# A nanobody against a Chryseobacterium DUF6876 protein

Let's begin with a 124-residue nanobody and how it sits on its target, a DUF6876 domain-containing protein from Chryseobacterium sp.

Target sequence: MKNPGISANEFYNHLSGTEQYYTYFFGFVFTDGVKIIAEEEQCFWLIDCIVSYQLSEKFRQEEFQVWKLERVKETQFRLTATDGNNKVLATQDIPFSDFFFNEFTIWKEGNVLLLPIEH

Starting nanobody: QVQLQESGGGLVQAGGSLKLSCTASGLTPSSRLLGWFRQIARKKREFVASIILDTGFINYLDSVKGRFIISRDDAKNTLYLQMNSLKPEDTAVYYCAAFAGLDEGDVNFYEDYWGQGTQVTVSS

Folding the sequences together gives this model.
Amino acid sequence: MKNPGISANEFYNHLSGTEQYYTYFFGFVFTDGVKIIAEEEQCFWLIDCIVSYQLSEKFRQEEFQVWKLERVKETQFRLTATDGNNKVLATQDIPFSDFFFNEFTIWKEGNVLLLPIEH
Amino acid sequence: QVQLQESGGGLVQAGGSLKLSCTASGLTPSSRLLGWFRQIARKKREFVASIILDTGFINYLDSVKGRFIISRDDAKNTLYLQMNSLKPEDTAVYYCAAFAGLDEGDVNFYEDYWGQGTQVTVSS
Repeated sequence: MKNPGISANEFYNHLSGTEQYYTYFFGFVFTDGVKIIAEEEQCFWLIDCIVSYQLSEKFRQEEFQVWKLERVKETQFRLTATDGNNKVLATQDIPFSDFFFNEFTIWKEGNVLLLPIEH
Repeated sequence: QVQLQESGGGLVQAGGSLKLSCTASGLTPSSRLLGWFRQIARKKREFVASIILDTGFINYLDSVKGRFIISRDDAKNTLYLQMNSLKPEDTAVYYCAAFAGLDEGDVNFYEDYWGQGTQVTVSS
């Protein structure tokens, strides 16, 4: 049952591997799991945000990144990037989104965007 | 088809300002991101600034942050780059670019489009 009280990762926990990689902006690829969620939840804008940050030197040098989208209230979200060791790389306020879930986490490993469960 | 045309380049003294314009035609709802890139002589093309069309999110190259301002005028389909406090190392050909998502289930999920470039020369 689709419920905003769980994360998108939790709802889509059956997407645990990938058969293909899909090419995107700036030399990035994403997995089947990322593709399915971006299409089903209408959130390619989130993928766009993540890859646009990779154009800066600060992010380019961080091989592993954890990108977490979290609902603050109603339609307001916050997107946070960390290096996986609690070092915050960026915080982006999202003043309005109709994203359904309260939370969604995407990992960046090298040029690959993937779900944590797909590693 | 997406077509991009830059203007506003020229010769300016260090510390001066220039404003670049990029008129864009043929942008579709699949267009996701507009940006400025530059080619410094004998170096690879580098990112300068971008704006995501549906969220308005803006990102800058670290070395230009605080000096350059990207903006757009939706009514004129025009992207701008206000360049302040210019330095000789900003000398480059500046390109406008557009990035579109492809809506289909194949391997490739994007296209990119580029203008012809406009020369900016900053003299010392």

Nothing here has been assayed: the structures and all effects on binding are a model's predictions. Numbering runs sequentially along each chain, without an antibody scheme.

The binder's CDR3 lies along the target strand from Tyr22 to Phe25, making backbone hydrogen bonds with Thr23. CDR2 covers a helical surface that includes the target's Trp45, Cys49 and Tyr53. Between them, CDR1 offers Arg32, which forms a salt bridge with the target's Asp48. We compare each variant with the parent, meaning the best design so far.

## L33I

Judged against the parent, the L33I variant's predicted hold on the target is firmer. In CDR1, leucine rests against the target's Phe26, while isoleucine reaches Phe25 as well. Branching closer to the backbone may suit this pair of rings. The binder's Val107 also meets the target's Gln20. We carry L33I forward.

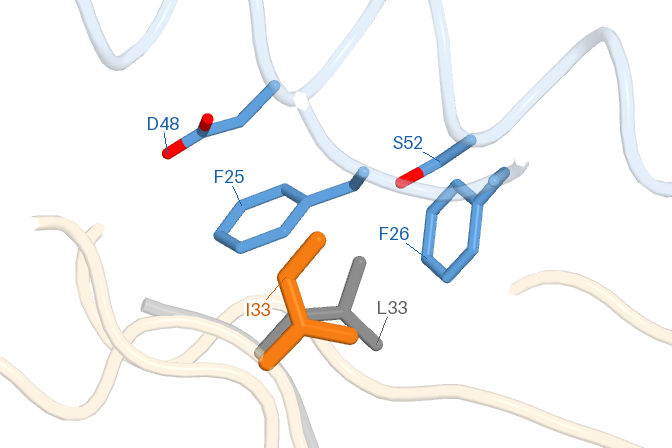
L33I beside the target's Phe25 and Phe26, with the old side chain gray, the new one orange and target residues blue. These views use one predicted model apiece and draw its polar contacts as dashes; the text counts only contacts that most of the models share.

## F109L

With F109L in CDR3, the modelled interaction is essentially undisturbed. Leucine keeps the backbone hydrogen bond to the target's Thr23 and the packing on Tyr22, Phe30 and Lys35, but gives up Tyr24 and Phe44. The binder's Arg32 also loses its salt bridge. A smaller hydrophobic group apparently suffices, though the parent stays.

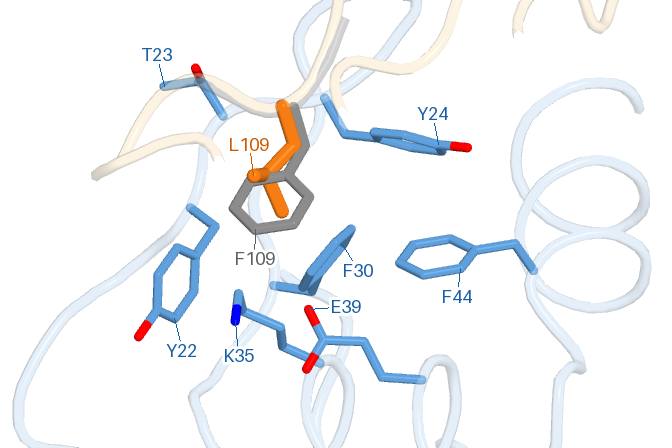
F109L among the target's Tyr22, Tyr24, Phe30, Lys35 and Phe44.

## F99L and G101S

The variant with F99L and G101S, both in CDR3, is predicted to bind far less strongly. Leucine still touches the target's Phe25 and Phe26, and serine meets Tyr24 where glycine only grazed Phe25. Those contacts hardly explain the drop. Losing either an aromatic ring or glycine's flexibility could be responsible, and we discard both replacements.

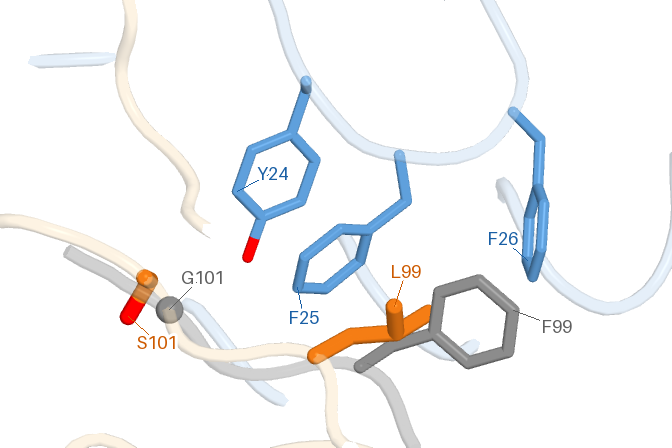
F99L and G101S with the target's Tyr24, Phe25 and Phe26.

## A100W and N108F

Now CDR3 is changed by A100W and N108F. What follows for predicted binding is severe impairment. Tryptophan, like alanine, only brushes the target's Phe25. Phenylalanine trades asparagine's hydrogen bond to Thr23 for packing on Tyr24, Phe30 and Phe44.

The binder's Val107 loses its backbone bonds to Thr23, and its Asp54 and Asp103 approach the target's like-charged Asp48 and Glu39. The added bulk seems to shift the pose unfavorably. Neither replacement is kept.

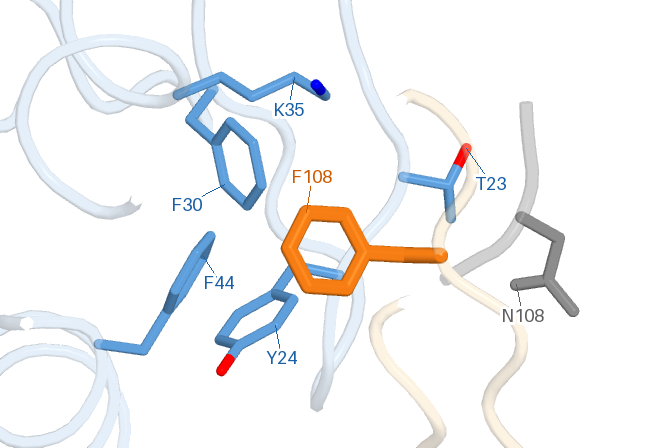
N108F near the target's Thr23, Tyr24, Phe30 and Phe44, with the old binder laid onto the new pose.

## R32L and I33Y

Together, R32L and I33Y in CDR1 make the binder's computed binding much worse. Arginine has a hydrogen bond to the target's Tyr24 and a salt bridge to Asp48; leucine finds no lasting partner. Tyrosine keeps Phe26 but leaves Phe25 for Ser52 and Leu55. Losing the polar anchor is a plausible cause, but so is the larger ring. The parent stands.

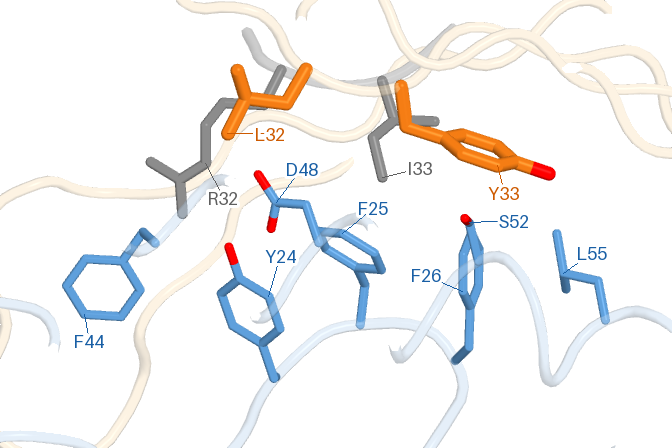
R32L and I33Y with the target's Tyr24, Phe25, Phe26, Asp48, Ser52 and Leu55.

## I52V

Were the binder to take on I52V in CDR2, the expected result would be an improvement in binding. Valine touches the target's Asp48 and Cys49 just as isoleucine does, but its neighbors gain: the binder's Asp54 meets Trp45, and Thr55 meets Cys49. Removing one carbon perhaps lets the loop settle closer. This becomes the parent.

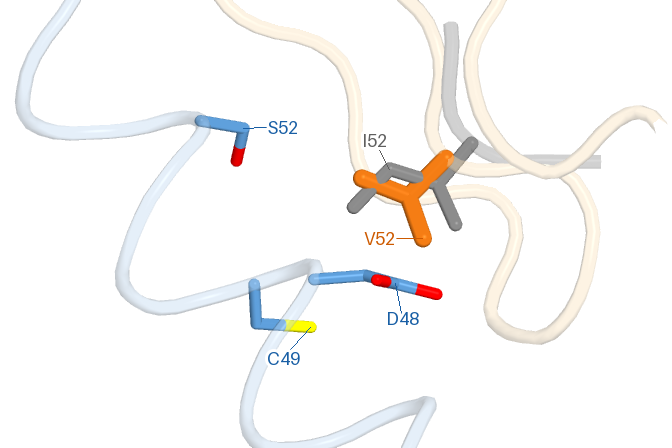
I52V against the target's Asp48, Cys49 and Ser52.

## T55V and F57L

Against that parent, the variant with T55V and F57L in CDR2 has a firmer predicted grip. Valine, swapping a hydroxyl for a methyl, stays on the target's Trp45 and leaves Cys49. Leucine picks up Cys49 while keeping phenylalanine's partners, Tyr53 and Gln92. The binder's Asn59 moves its hydrogen bond from the backbone of the target's Ser52 to the side chain.

Compact nonpolar groups seem to suit this surface, though we cannot divide the credit. Both go forward.

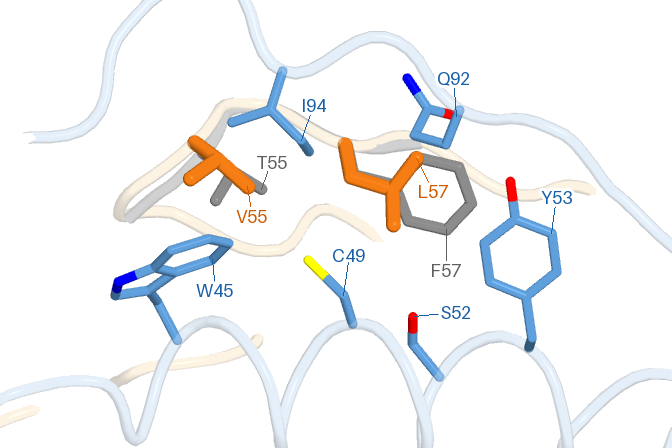
T55V and F57L with the target's Trp45, Cys49, Tyr53 and Gln92.

## D54I

Under D54I, also in CDR2, the computed interaction is about unchanged. Aspartate and isoleucine both lie against the target's Trp45. You might expect the ring to prefer a hydrophobic neighbor, but no new contact appears, and we keep aspartate.

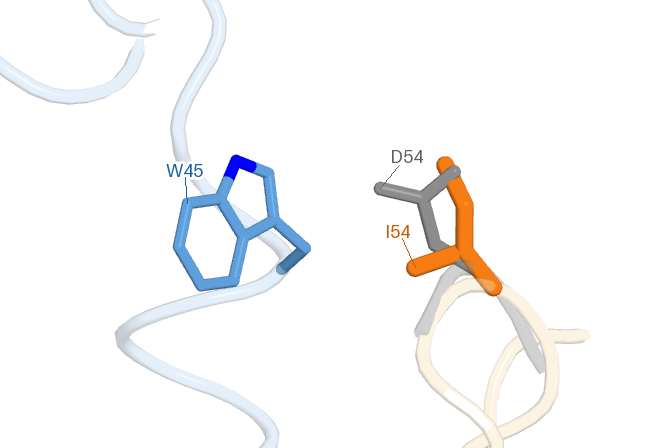
D54I beside the target's Trp45.

## V107E

The V107E variant is predicted to bind about as strongly as the parent. This CDR3 residue bonds to the target's Thr23 through its backbone, which glutamate does as well as valine. That probably explains why a charge is tolerated. Valine stays.

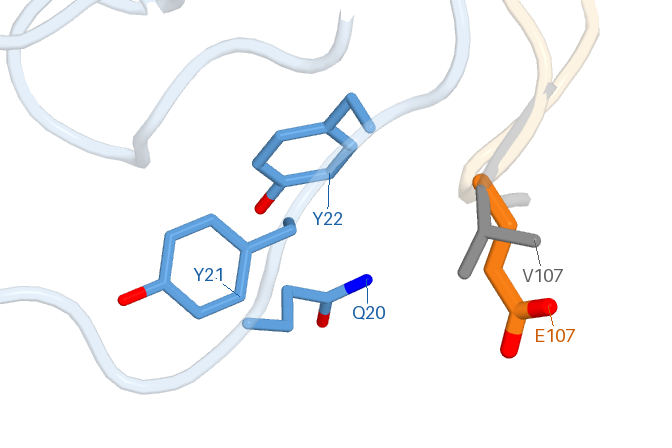
V107E near the target's Gln20, Tyr21 and Tyr22.

## Y110I

Next we change CDR3 by Y110I, and the prediction is no net effect. Isoleucine covers the target's Thr23, Tyr24 and Phe25, as tyrosine does. The binder's Val107 and Asn108 each lose a hydrogen bond to Thr23, and its Phe109 leaves Tyr22, but Val107 gains the target's Phe44, possibly compensating. We retain tyrosine.

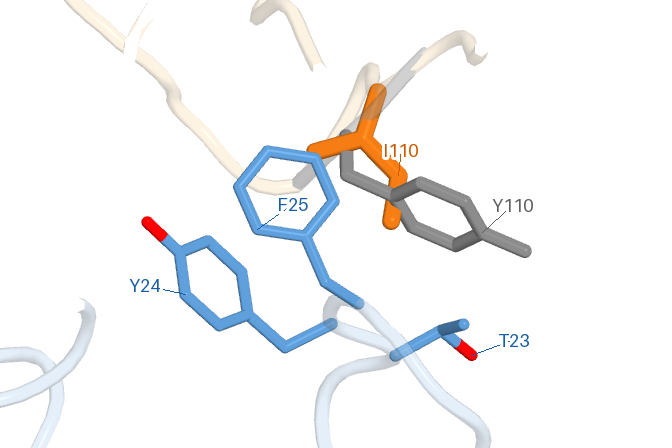
Y110I against the target's Thr23, Tyr24 and Phe25.

## E111D

E111D, in the model, makes the nanobody bind no differently. Either acid at this CDR3 position scarcely reaches the target's Phe25, so shortening it presumably matters little. The parent is unchanged.

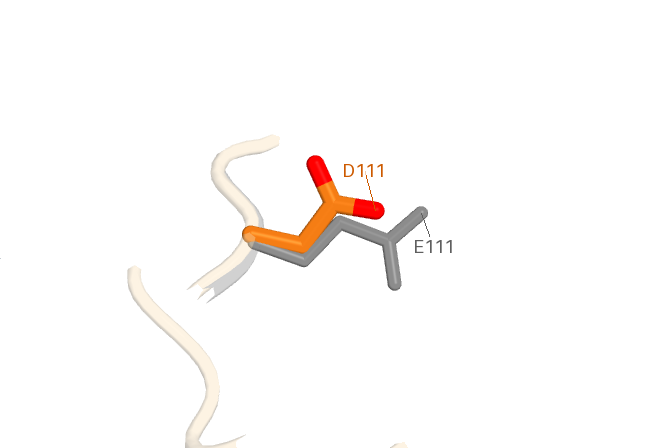
E111D, with no target residue close enough to be drawn.

## I33L and D106P

Should the binder take on I33L and D106P, we would expect a loss of binding. In CDR1, isoleucine by now touches the target's Phe25, Phe26 and Asp48, whereas leucine holds only Phe26. In CDR3, proline skims Gln20 and Tyr22, much as aspartate skims Tyr22. Undoing L33I likely contributes, given its earlier benefit, though proline may also strain the loop. We drop both.

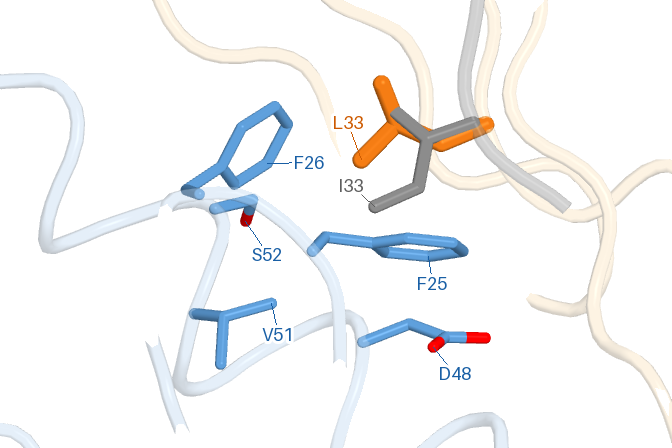
I33L with the target's Phe25, Phe26 and Asp48.

## L57I

Beside the parent's, the L57I variant's modelled hold is neither firmer nor looser. This CDR2 residue keeps the target's Cys49 and Gln92 and exchanges Tyr53 for Ile94, while the binder's Asn59 loses its bond to Ser52. It looks like an even trade, so leucine remains.

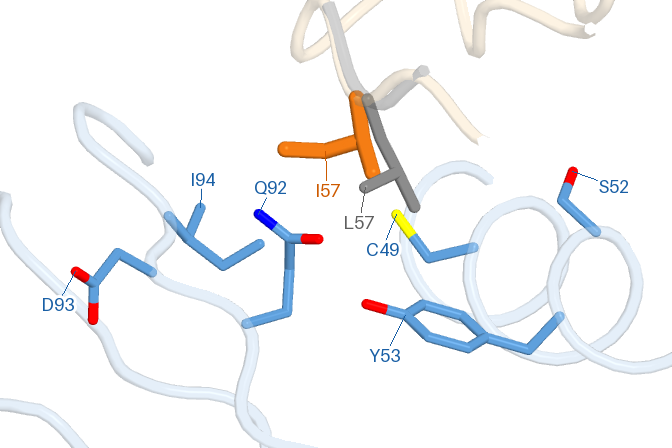
L57I among the target's Cys49, Tyr53, Gln92 and Ile94.

## S50Y

S50Y in CDR2 leaves the predicted interaction at about the same strength. Serine hardly meets the target's Ser52 and Leu55; tyrosine packs against both and hydrogen-bonds to the Ser52 backbone. However, the binder's Leu57 loses Tyr53 and its Asn59 loses the Ser52 bond. Gains and losses may cancel, and we keep serine.

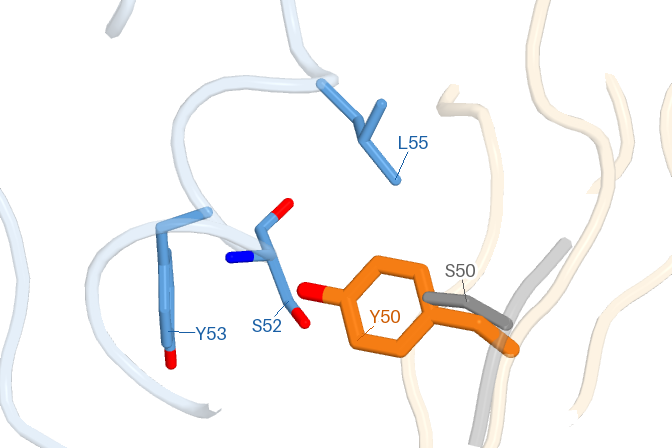
S50Y beside the target's Ser52, Tyr53 and Leu55.

## A100F

The A100F variant is expected to bind as strongly as the parent. Like alanine, phenylalanine at this CDR3 position only grazes the target's Phe25. Since a ring is tolerated here, suspicion for the earlier double replacement leans toward N108F, although tryptophan is larger still. Alanine stays.

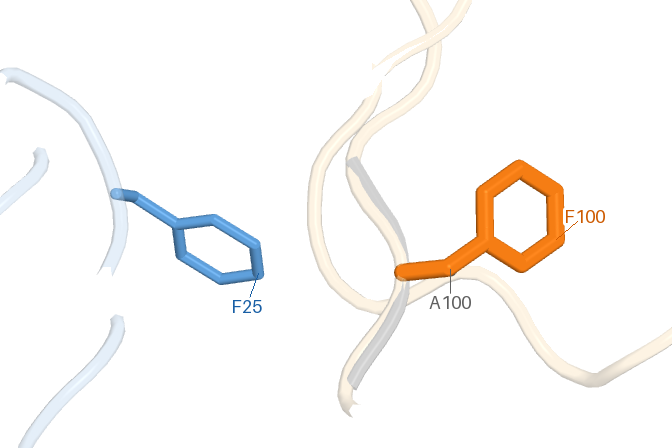
A100F near the target's Phe25.

## Y110L

We change CDR3 by Y110L, with no net effect on computed binding. Leucine keeps the target's Tyr24 and Phe25 but releases Thr23. The binder's Val107 and Asn108 again each lose a bond to Thr23, while Val107 gains packing on Tyr24 and Phe44. As with isoleucine, the loop seems to compensate, and the parent stays.

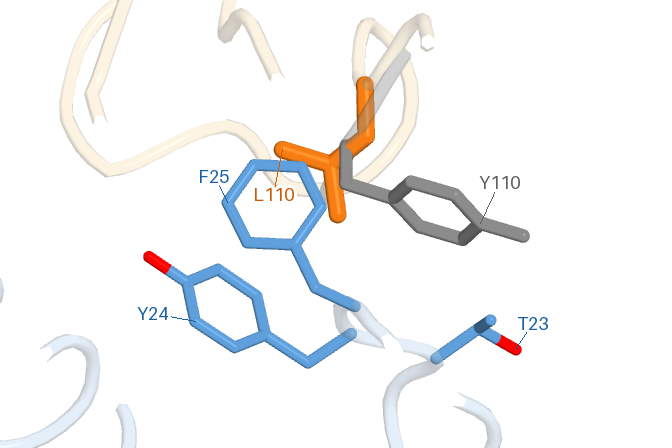
Y110L against the target's Thr23, Tyr24 and Phe25.

## What this target wants

The best design carries L33I, I52V, T55V and F57L. It is predicted to bind far better than the start, with a confidently modelled interface.

Final nanobody: QVQLQESGGGLVQAGGSLKLSCTASGLTPSSRILGWFRQIARKKREFVASIVLDVGLINYLDSVKGRFIISRDDAKNTLYLQMNSLKPEDTAVYYCAAFAGLDEGDVNFYEDYWGQGTQVTVSS

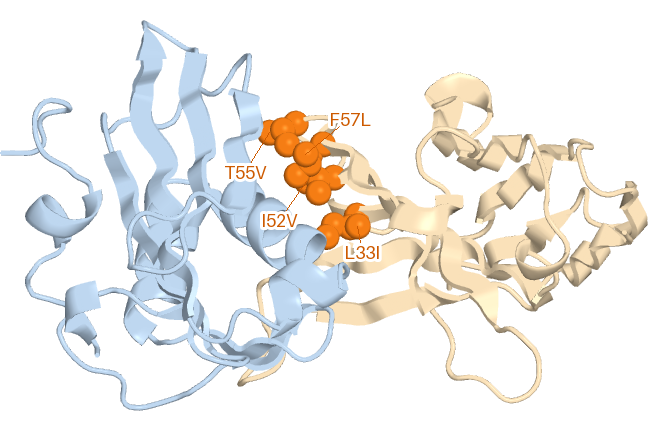
The whole final complex, with the target pale blue, the binder pale orange and side chains that differ from the start as orange spheres.

So what do the predictions favor? In CDR1, they favor isoleucine at 33 against the target's Phe25 and Phe26, beside an Arg32 that reaches Tyr24 and Asp48. In CDR2, they favor compact aliphatic side chains on the helical surface around Trp45 and Cys49: valine at 52, and valine at 55 together with leucine or isoleucine at 57.

In CDR3, the favored design lays its backbone along the target's Thr23, with Phe99 on Phe25 and Phe26 and hydrophobic side chains at 109 and 110, which need not be aromatic. Binder positions 50, 54, 100, 107 and 111 each tolerate a replacement without gaining from it.

The predictions argue against changing Arg32 with Ile33, Phe99 with Gly101, or Ala100 with Asn108 in the ways tried, and against I33L with D106P. These replacements come in pairs, so individual blame remains uncertain. They also warn against bulk for its own sake: no added ring improves predicted binding, even where it makes new contacts.